Biochemist: This site on a MerR family transcriptional regulator from Syntrophobacteraceae mixes greasy helix surfaces with acidic and basic side chains. How does a nanobody cover the hydrocarbon without stranding a charge away from water?

The target is: MIRLRRTSRLEAYLDVYDVAAETGVHPEFIRRLVRLGLLDPVEAREDERLLFEVSAVPLVRKIIRLRRDLGLNYAGIGVVLELMERIESLEAKIRELEGDLFE

The starting nanobody is: QVQLVESGGGLVRTGGSLRLSCAASGSISSGSVAKWYRQAPGLQREWIATINFFGRVNYASSVEGRFTGSRENEETVYLYLNNLEPEDTAVYYCEVVDAVTDESYWGQGTQVTVSS

This is the structural model for those sequences.
């Protein structure tokens, strides 16, 4: 785990090994998800110093479940993740509009 | 045989803008992911942006707010470089990853030079 300290609080970023350990996978699986665009690092250099926000852990776990439980290939997982995010965005918009209506 | 060609680089003054393009000259699978990188002289290659096949873009924090990626179609993506600074001087590369075959294709790069 790599930490970036700020004046008011600690922030923690995870490297590939941290994410792999937290999710029970080989580090090469994490690198593959990055290569396929399913997981985005905060910073990436050619020396493979990949840093992730802590939210990468639940995302990787979701990808594992989609692959295991639905048998999706990685392109299909990408489609599902995008559609789920769009649904969440639309539901949040609906709640916002309903709140405006009832005020 | 897939060939990627980056274009749109050149010399521009500080504060200027450029549009880079990356075009495939062959068939690639639907579901491709495009990525932009840059490499300044003497530095390691830096990831800049990922454009999924739906056209959604994620950016490195170093360029967020200044650069905008977009997908025209399955074969062509753009990177809009705005408010350029001398530190943005680099060779810019496009990578396309075929999510079905797990193969990567790279362009040869396009030079961007920002004068002060």
């Amino acid at each position: 785990m790599i930490r970036l300290r700020r004046t008011s609080r600690l922030e923690a970023y995870l490297d590939v090994y941290d994410v792999a350990a937290e999710t029970g996978v080989h580090p090469e699986f994490i690198r593959r998800l990055v290569r396929l665009g399913l997981l985005d690092p905060v910073e990436a250099r050619e020396d493979e110093r990949l840093l992730f926000e802590v939210s990468a852990v639940p995302l990787v776990r979701k990808i594992i479940r989609l692959r295991r439980d639905l048998g999706l290939n990685y392109a299909g997982i990408g489609v599902v993740l995008e559609l789920m995010e769009r649904i969440e965005s639309l539901e949040a918009k609906i709640r916002e509009l309903e709140g405006d209506l009832f005020e | 045989q897939v060939q990627l060609v980056e274009s749109g680089g050149g010399l521009v003054r500080t504060g200027g803008s450029l549009r880079l393009s990356c075009a495939a000259s062959g068939s690639i699978s639907s579901g491709s992911v495009a990525k932009w990188y840059r490499q300044a002289p003497g530095l390691q290659r830096e990831w800049i942006a990922t454009i999924n096949f739906f056209g959604r873009v994620n950016y490195a924090s170093s360029v967020e707010g200044r650069f905008t990626g977009s997908r025209e179609n399955e074969e062509t993506v753009y990177l809009y470089l705005n408010n350029l600074e001398p530190e943005d001087t680099a060779v810019y590369y496009c990578e396309v990853v075929d999510a079905v075959t797990d193969e990567s294709y790279w362009g040869q790069g396009t030079q961007v030079t920002v004068s002060s």

Structural biologist: We can weigh that by mutation. Both the structures and the effects of each change are computed, with nothing measured. Each variant is compared with the template, meaning the best design so far. Numbering runs sequentially along each chain and follows no antibody scheme.

Biochemist: Binder Ala99, in CDR3, rests against target Ala75. Is A99L bad news for binding?

Structural biologist: No, predicted binding rises, and A99L enters the template. Leucine keeps the contact with target Ala75 and also reaches Leu36 and Tyr74, probably covering hydrophobic surface that a methyl group leaves exposed. Elsewhere, binder Thr50 and Ser61 gain hydrogen bonds to the target.

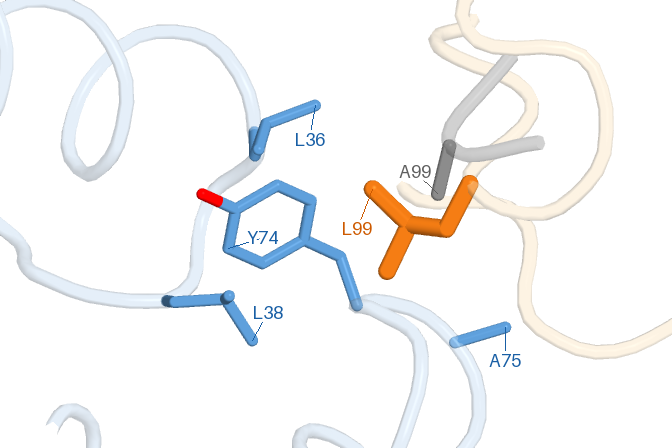
A99L beside target Leu36, Tyr74 and Ala75, with the old side chain gray, the new one orange and target residues blue. The close-ups each come from a single predicted structure, whose polar contacts are dashed; the text follows the consensus of the predictions, so the two can differ.

Biochemist: Binder Asp102, in the same loop, forms salt bridges with target Arg32 and Arg35. With D102E as the only difference, would binding remain the same?

Structural biologist: No, it is predicted to increase greatly, so D102E is carried forward too. Glutamate retains both bridges and lies against target Leu36 and Tyr74. Its extra methylene seems to add packing without sacrificing charge pairing.

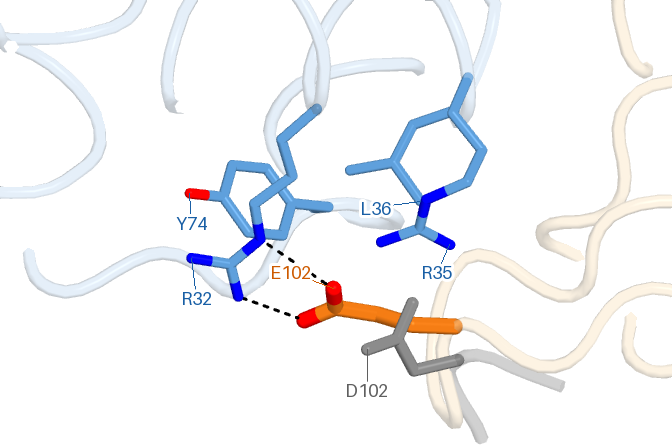
D102E with target Arg32, Arg35, Leu36 and Tyr74.

Biochemist: Binder Lys35, in CDR1, hydrogen-bonds to the backbone of target Val34 and Arg35. How does K35H stack up against the template?

Structural biologist: Behind it in predicted binding. Histidine touches target Arg35 and bonds to its backbone, but loses Val34. The shorter, stiffer side chain probably cannot serve both carbonyls as lysine's ammonium group does.

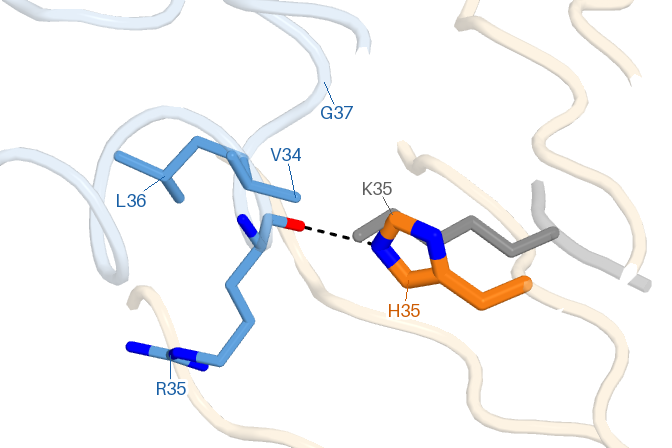
K35H with target Val34 and Arg35.

Biochemist: In CDR2, binder Thr50 touches target Gly37 and hydrogen-bonds to Asp40, while binder Phe54 leans on target Val79 and Glu82. Which way does T50V/F54Y move binding?

Structural biologist: Steeply downward, by prediction. Valine lacks the hydroxyl for that bond and only grazes its neighbors, while tyrosine keeps the ring's contacts and adds target Leu83. The missing bond is a plausible cause, but the two effects aren't separated.

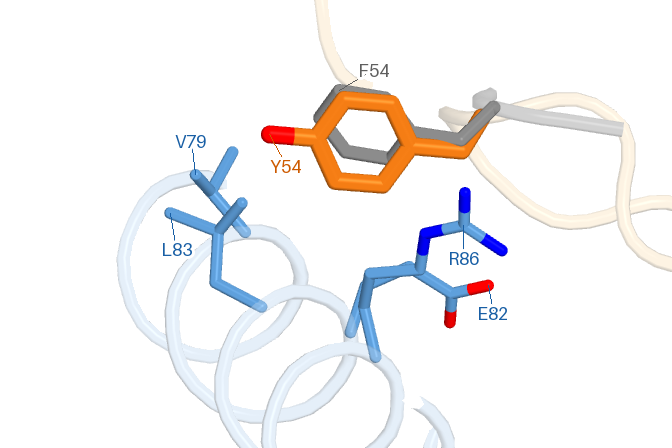
F54Y with target Val79, Glu82 and Leu83.

Biochemist: Binder Asn58, in CDR2, also hydrogen-bonds to target Asp40, and binder Leu99 covers target Leu36, Tyr74 and Ala75. What happens with N58Y/L99I?

Structural biologist: Modelled binding falls sharply. Tyrosine touches target Asp40 without the hydrogen bond, and isoleucine, branching nearer the backbone, reaches only target Ala75. Either loss could be responsible.

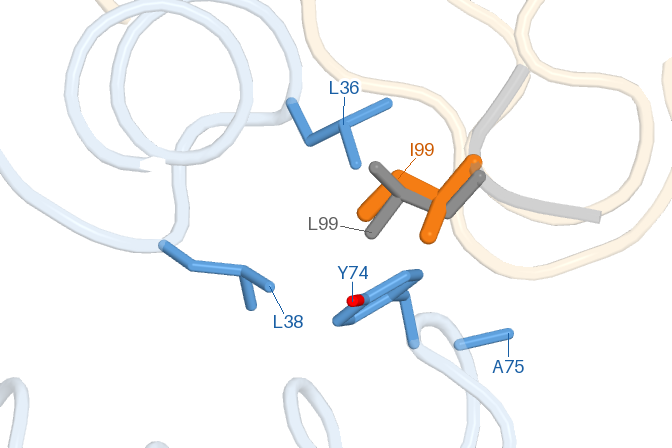
L99I with target Leu36, Tyr74 and Ala75.

Biochemist: Back to binder Thr50, beside target Gly37 and Asp40. Would T50Y be worth keeping?

Structural biologist: No, expected binding declines severely. No reliable arrangement of the complex emerges, so contacts can't explain it. A bulky ring may simply not fit where threonine does.

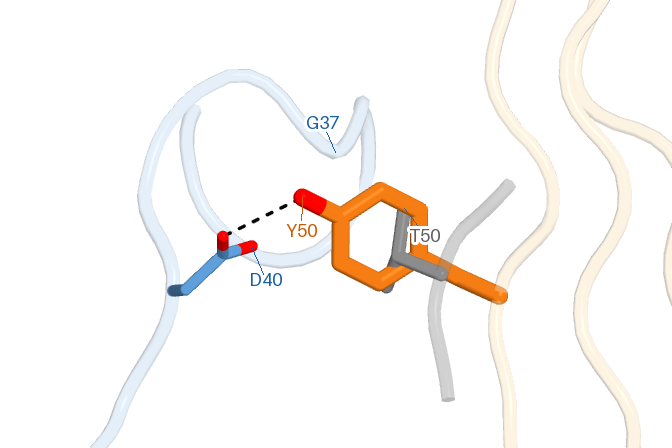
T50Y with target Gly37 and Asp40.

Biochemist: K35Q puts an amide where binder Lys35 holds the two target carbonyls. Is that bad news?

Structural biologist: Yes, predicted binding suffers badly. Like histidine, glutamine bonds to the backbone of target Arg35 but misses Val34. Being a donor seems insufficient without lysine's reach or charge.

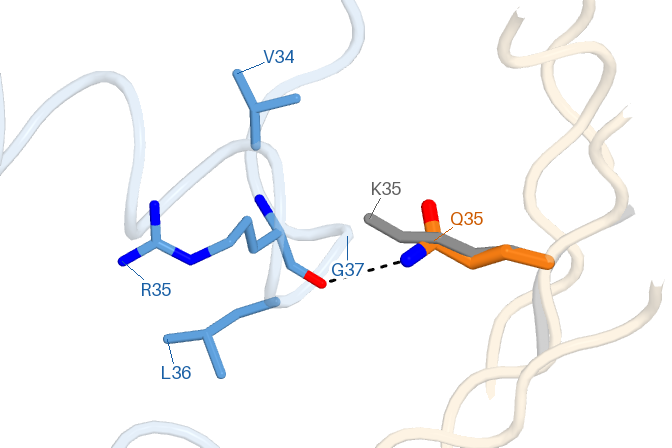
K35Q with target Val34 and Arg35.

Biochemist: In CDR2, binder Asn52 hydrogen-bonds to target Glu82, while binder Arg56 forms a salt bridge with that glutamate and touches target Glu85. Would binding stay the same with N52D/R56H?

Structural biologist: No, it is expected to drop a long way. Aspartate puts a negative charge close to target Glu82, and histidine hydrogen-bonds to target Glu85 but gives up the salt bridge. Repulsion and lost charge pairing may both contribute.

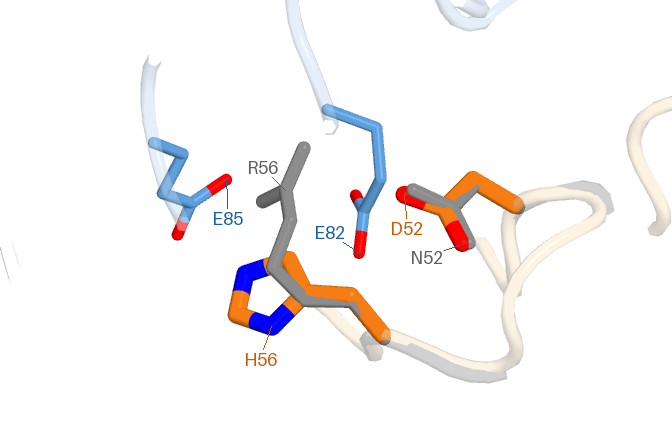
N52D/R56H with target Glu82 and Glu85.

Biochemist: K35L puts a hydrocarbon where the binder's lysine meets the backbone of target Val34 and Arg35. How does it compare with the template?

Structural biologist: Far behind in computed binding, and the binder's placement becomes uncertain. Leucine's side chain donates no hydrogen bonds, so it would presumably leave the target carbonyls without a partner.

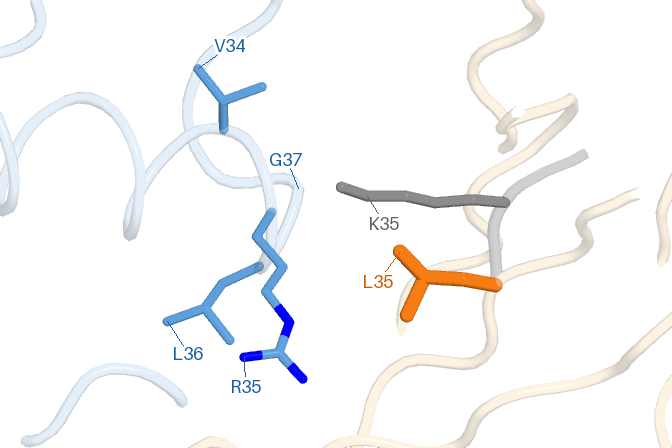
K35L with target Val34, Arg35 and Leu36.

Biochemist: K35D reverses the charge facing those same carbonyls. In which direction does binding go?

Structural biologist: Strongly downward in the prediction, with no dependable geometry to inspect. A short carboxylate offers no donor and would probably repel the carbonyl oxygens. All four replacements fit a preference for a long, positively charged donor.

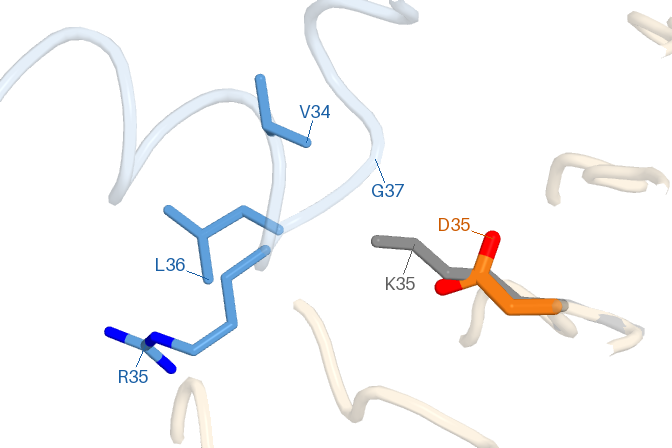
K35D laid onto the template's pose, with target Val34 and Arg35.

Biochemist: Binder Arg56 lies along target Glu82 and Glu85, pairing its charge with the former. Suppose I introduce R56E. What happens?

Structural biologist: Predicted binding decreases greatly. The new glutamate only brushes target Glu82, and the salt bridge is gone. This acidic stretch of helix probably pushes another acid away.

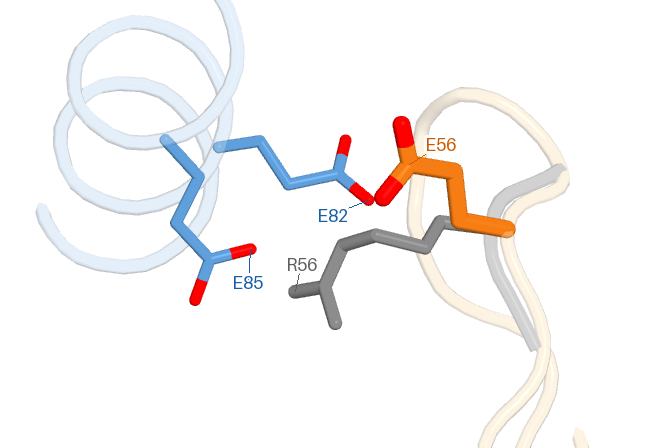
R56E with target Glu82 and Glu85.

Biochemist: K35T/F54Y changes both the binder lysine that holds the target backbone and the ring resting on target Val79 and Glu82. Is that pair worth adopting?

Structural biologist: No, modelled binding declines heavily, and the complex is too uncertain to read contacts from. Given the other variants at binder position 35, losing lysine could be enough, though tyrosine may contribute.

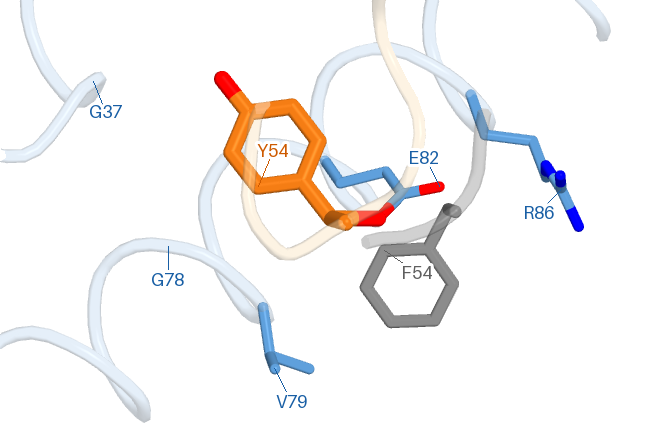
F54Y with target Gly78, Val79 and Glu82.

Biochemist: Binder Val33, in CDR1, only skims target Leu36 and Gly37. Is V33L/F54Y, with that same ring change, bad news?

Structural biologist: Yes, expected binding suffers greatly, again without a trustworthy structure to explain why. Leucine might crowd the interface, or the added hydroxyl might be costly. All three variants containing F54Y fare poorly, but none isolates it.

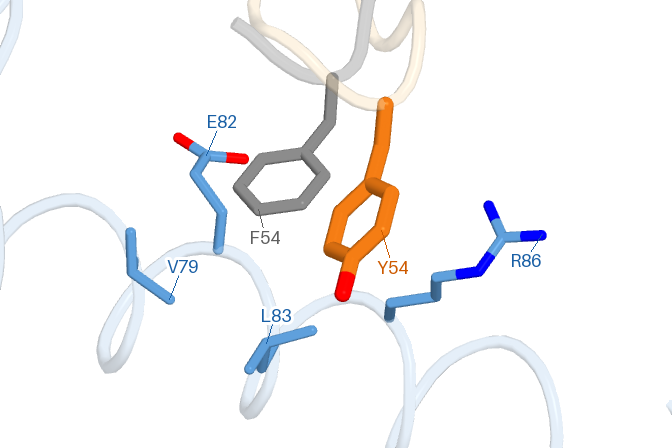
F54Y with target Val79, Glu82, Leu83 and Arg86.

Biochemist: If F54K alone replaced the binder ring that sits on target Val79 and Glu82, would binding remain the same?

Structural biologist: Yes, it is predicted to be about the same, and the template keeps Phe54. Lysine touches target Glu82 but not Val79, while neighboring binder Phe53 picks up contacts with both. That neighbor may compensate, and a positive charge should be comfortable near this acidic helix.

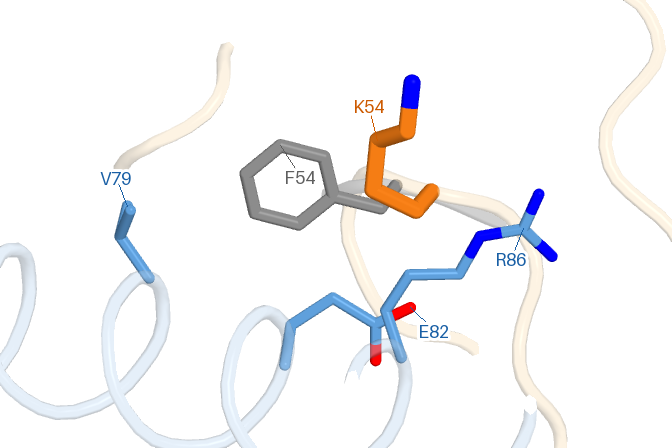
F54K with target Val79, Glu82 and Arg86.

Biochemist: Binder Leu99 spans target Leu36, Tyr74 and Ala75. How does L99F stack up against the template?

Structural biologist: Well behind it in predicted binding. Phenylalanine keeps target Leu36 and Ala75 but loses Tyr74, and contacts shift as far away as the binder's framework. Together with alanine and isoleucine, it suggests that this patch responds to shape more than to hydrophobic bulk.

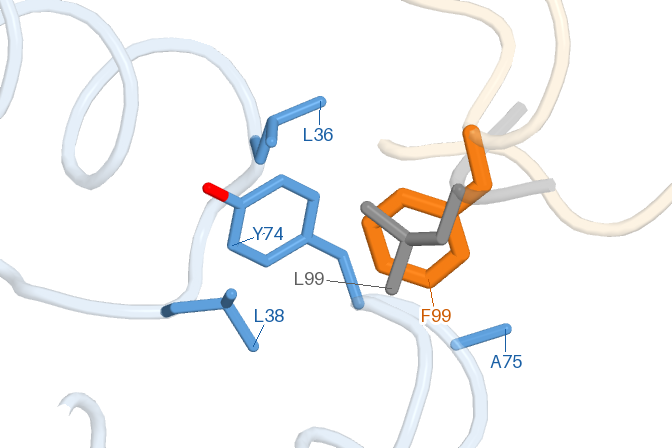
L99F with target Leu36, Tyr74 and Ala75.

Biochemist: Binder Glu102 bridges to target Arg32 and Arg35 and shares that hydrophobic patch with binder Leu99. Which way does L99F/E102D take binding?

Structural biologist: Far downward, as computed. Here phenylalanine touches all three of leucine's partners, while aspartate keeps both salt bridges but loses the packing against target Leu36 and Tyr74. Each change is unfavorable in an earlier single comparison, so both probably count.

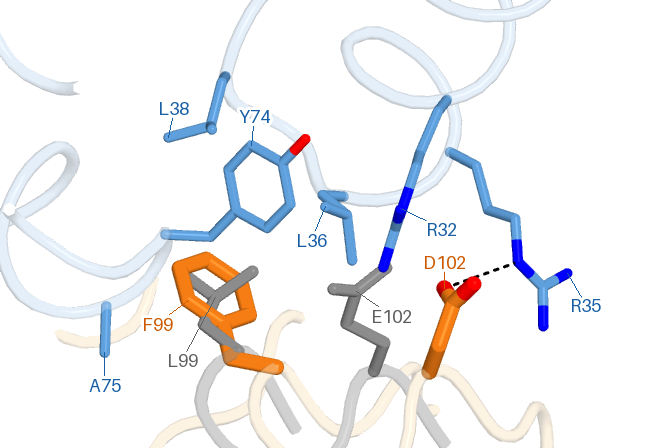
L99F/E102D with target Arg32, Arg35, Leu36, Tyr74 and Ala75.

Biochemist: Binder Val97, in CDR3, sits against target Leu36. What happens to binding with V97D?

Structural biologist: It is predicted to decrease sharply, and no settled placement emerges. My inference is that a carboxylate would have to shed water beside a leucine that offers nothing in return.

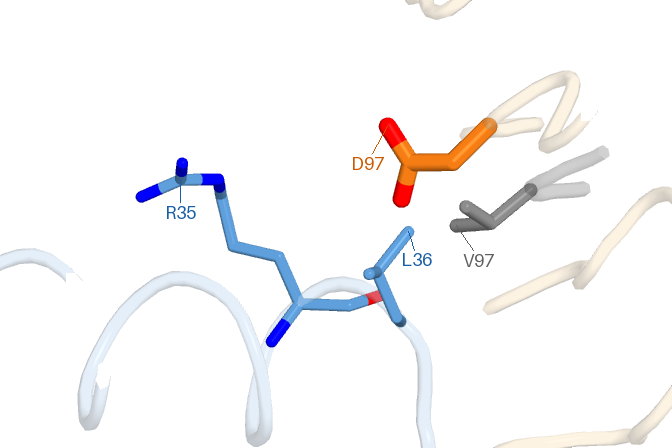
V97D with target Arg35 and Leu36.

Biochemist: Binder Asn52 hydrogen-bonds to target Glu82, and binder Phe53 has no consistent target contact in the template. Would N52K/F53I be worth keeping?

Structural biologist: Yes, predicted binding improves, and both mutations join the template. Lysine forms a salt bridge with target Asp40, bonds to the backbone of Gly37 and touches Glu82. Isoleucine settles against target Gly78 and Val79, and the backbone of binder residues 53 to 55 now hydrogen-bonds to target Glu82. Binder Arg56 loses its bridge to that glutamate and pairs with target Glu85. The whole loop seems better seated, though neither mutation can be credited alone.

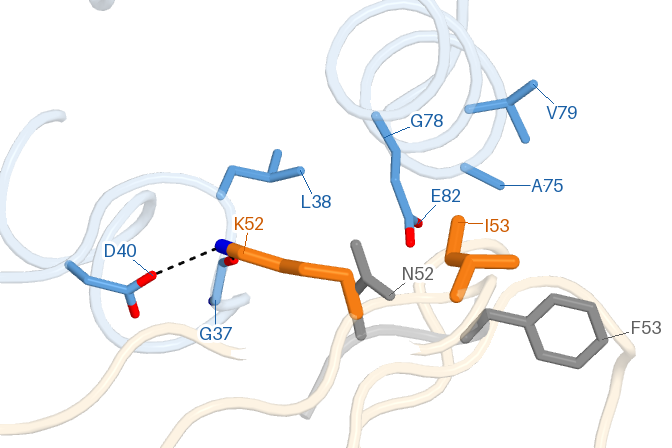
N52K/F53I with target Gly37, Asp40, Gly78, Val79 and Glu82.

Biochemist: Binder Val100, in CDR3, makes only glancing contact with target Asn73 and Ala75. Is V100K bad news?

Structural biologist: No, it's neutral news for expected binding, and valine stays. Lysine rests on target Ala75 without forming a salt bridge. The position probably lies at the rim, where a charge can remain in water.

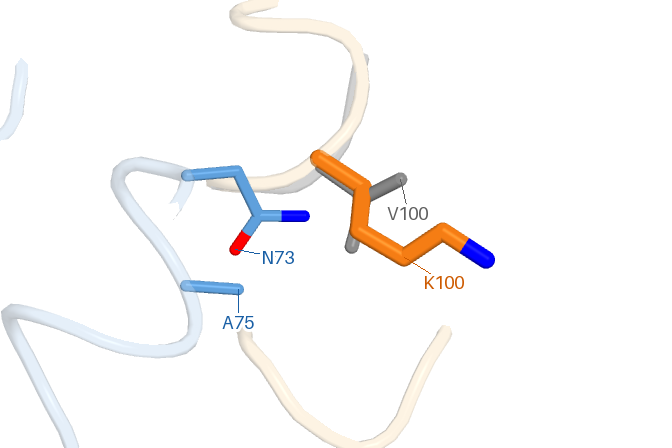
V100K with target Asn73 and Ala75.

Biochemist: Which design comes out best overall?

Structural biologist: The one carrying N52K/F53I/A99L/D102E. It is predicted to bind far better than the starting nanobody, and its interface is modelled with confidence.

Its sequence is: QVQLVESGGGLVRTGGSLRLSCAASGSISSGSVAKWYRQAPGLQREWIATIKIFGRVNYASSVEGRFTGSRENEETVYLYLNNLEPEDTAVYYCEVVDLVTEESYWGQGTQVTVSS

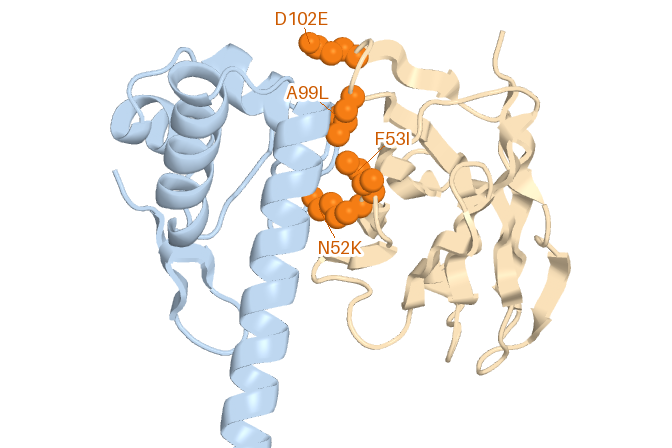
The whole final complex, with the target pale blue, the binder pale orange and the N52K/F53I/A99L/D102E side chains as orange spheres.

Biochemist: So what does this target want from a binder?

Structural biologist: The predictions favor closely fitted packing from CDR3 around target Leu36, Tyr74 and Ala75. That means valine at binder position 97, leucine at 99 and glutamate at 102, which adds packing while pairing with target Arg32. In CDR1 they favor Lys35, the only residue tried there that reaches the backbone of both target Val34 and Arg35.

In CDR2 they favor donors and positive charge facing the target's acids: binder Thr50, Lys52 and Asn58 around target Asp40, and binder Arg56 by target Glu82 and Glu85. Binder Ile53, introduced together with Lys52, covers target Gly78 and Val79. Binder framework residues 44 to 47 and Ser61 also hold the target loop from Asp40 to Glu46, though no variant tests them. Binder positions 54 and 100 each tolerate lysine without a clear gain.

The predictions argue against replacing binder Lys35, putting aromatic rings at 50 or 99, and placing acids at 56, 97 and probably 52. Tyrosine at 54 is suspect, but only from variants with a second mutation.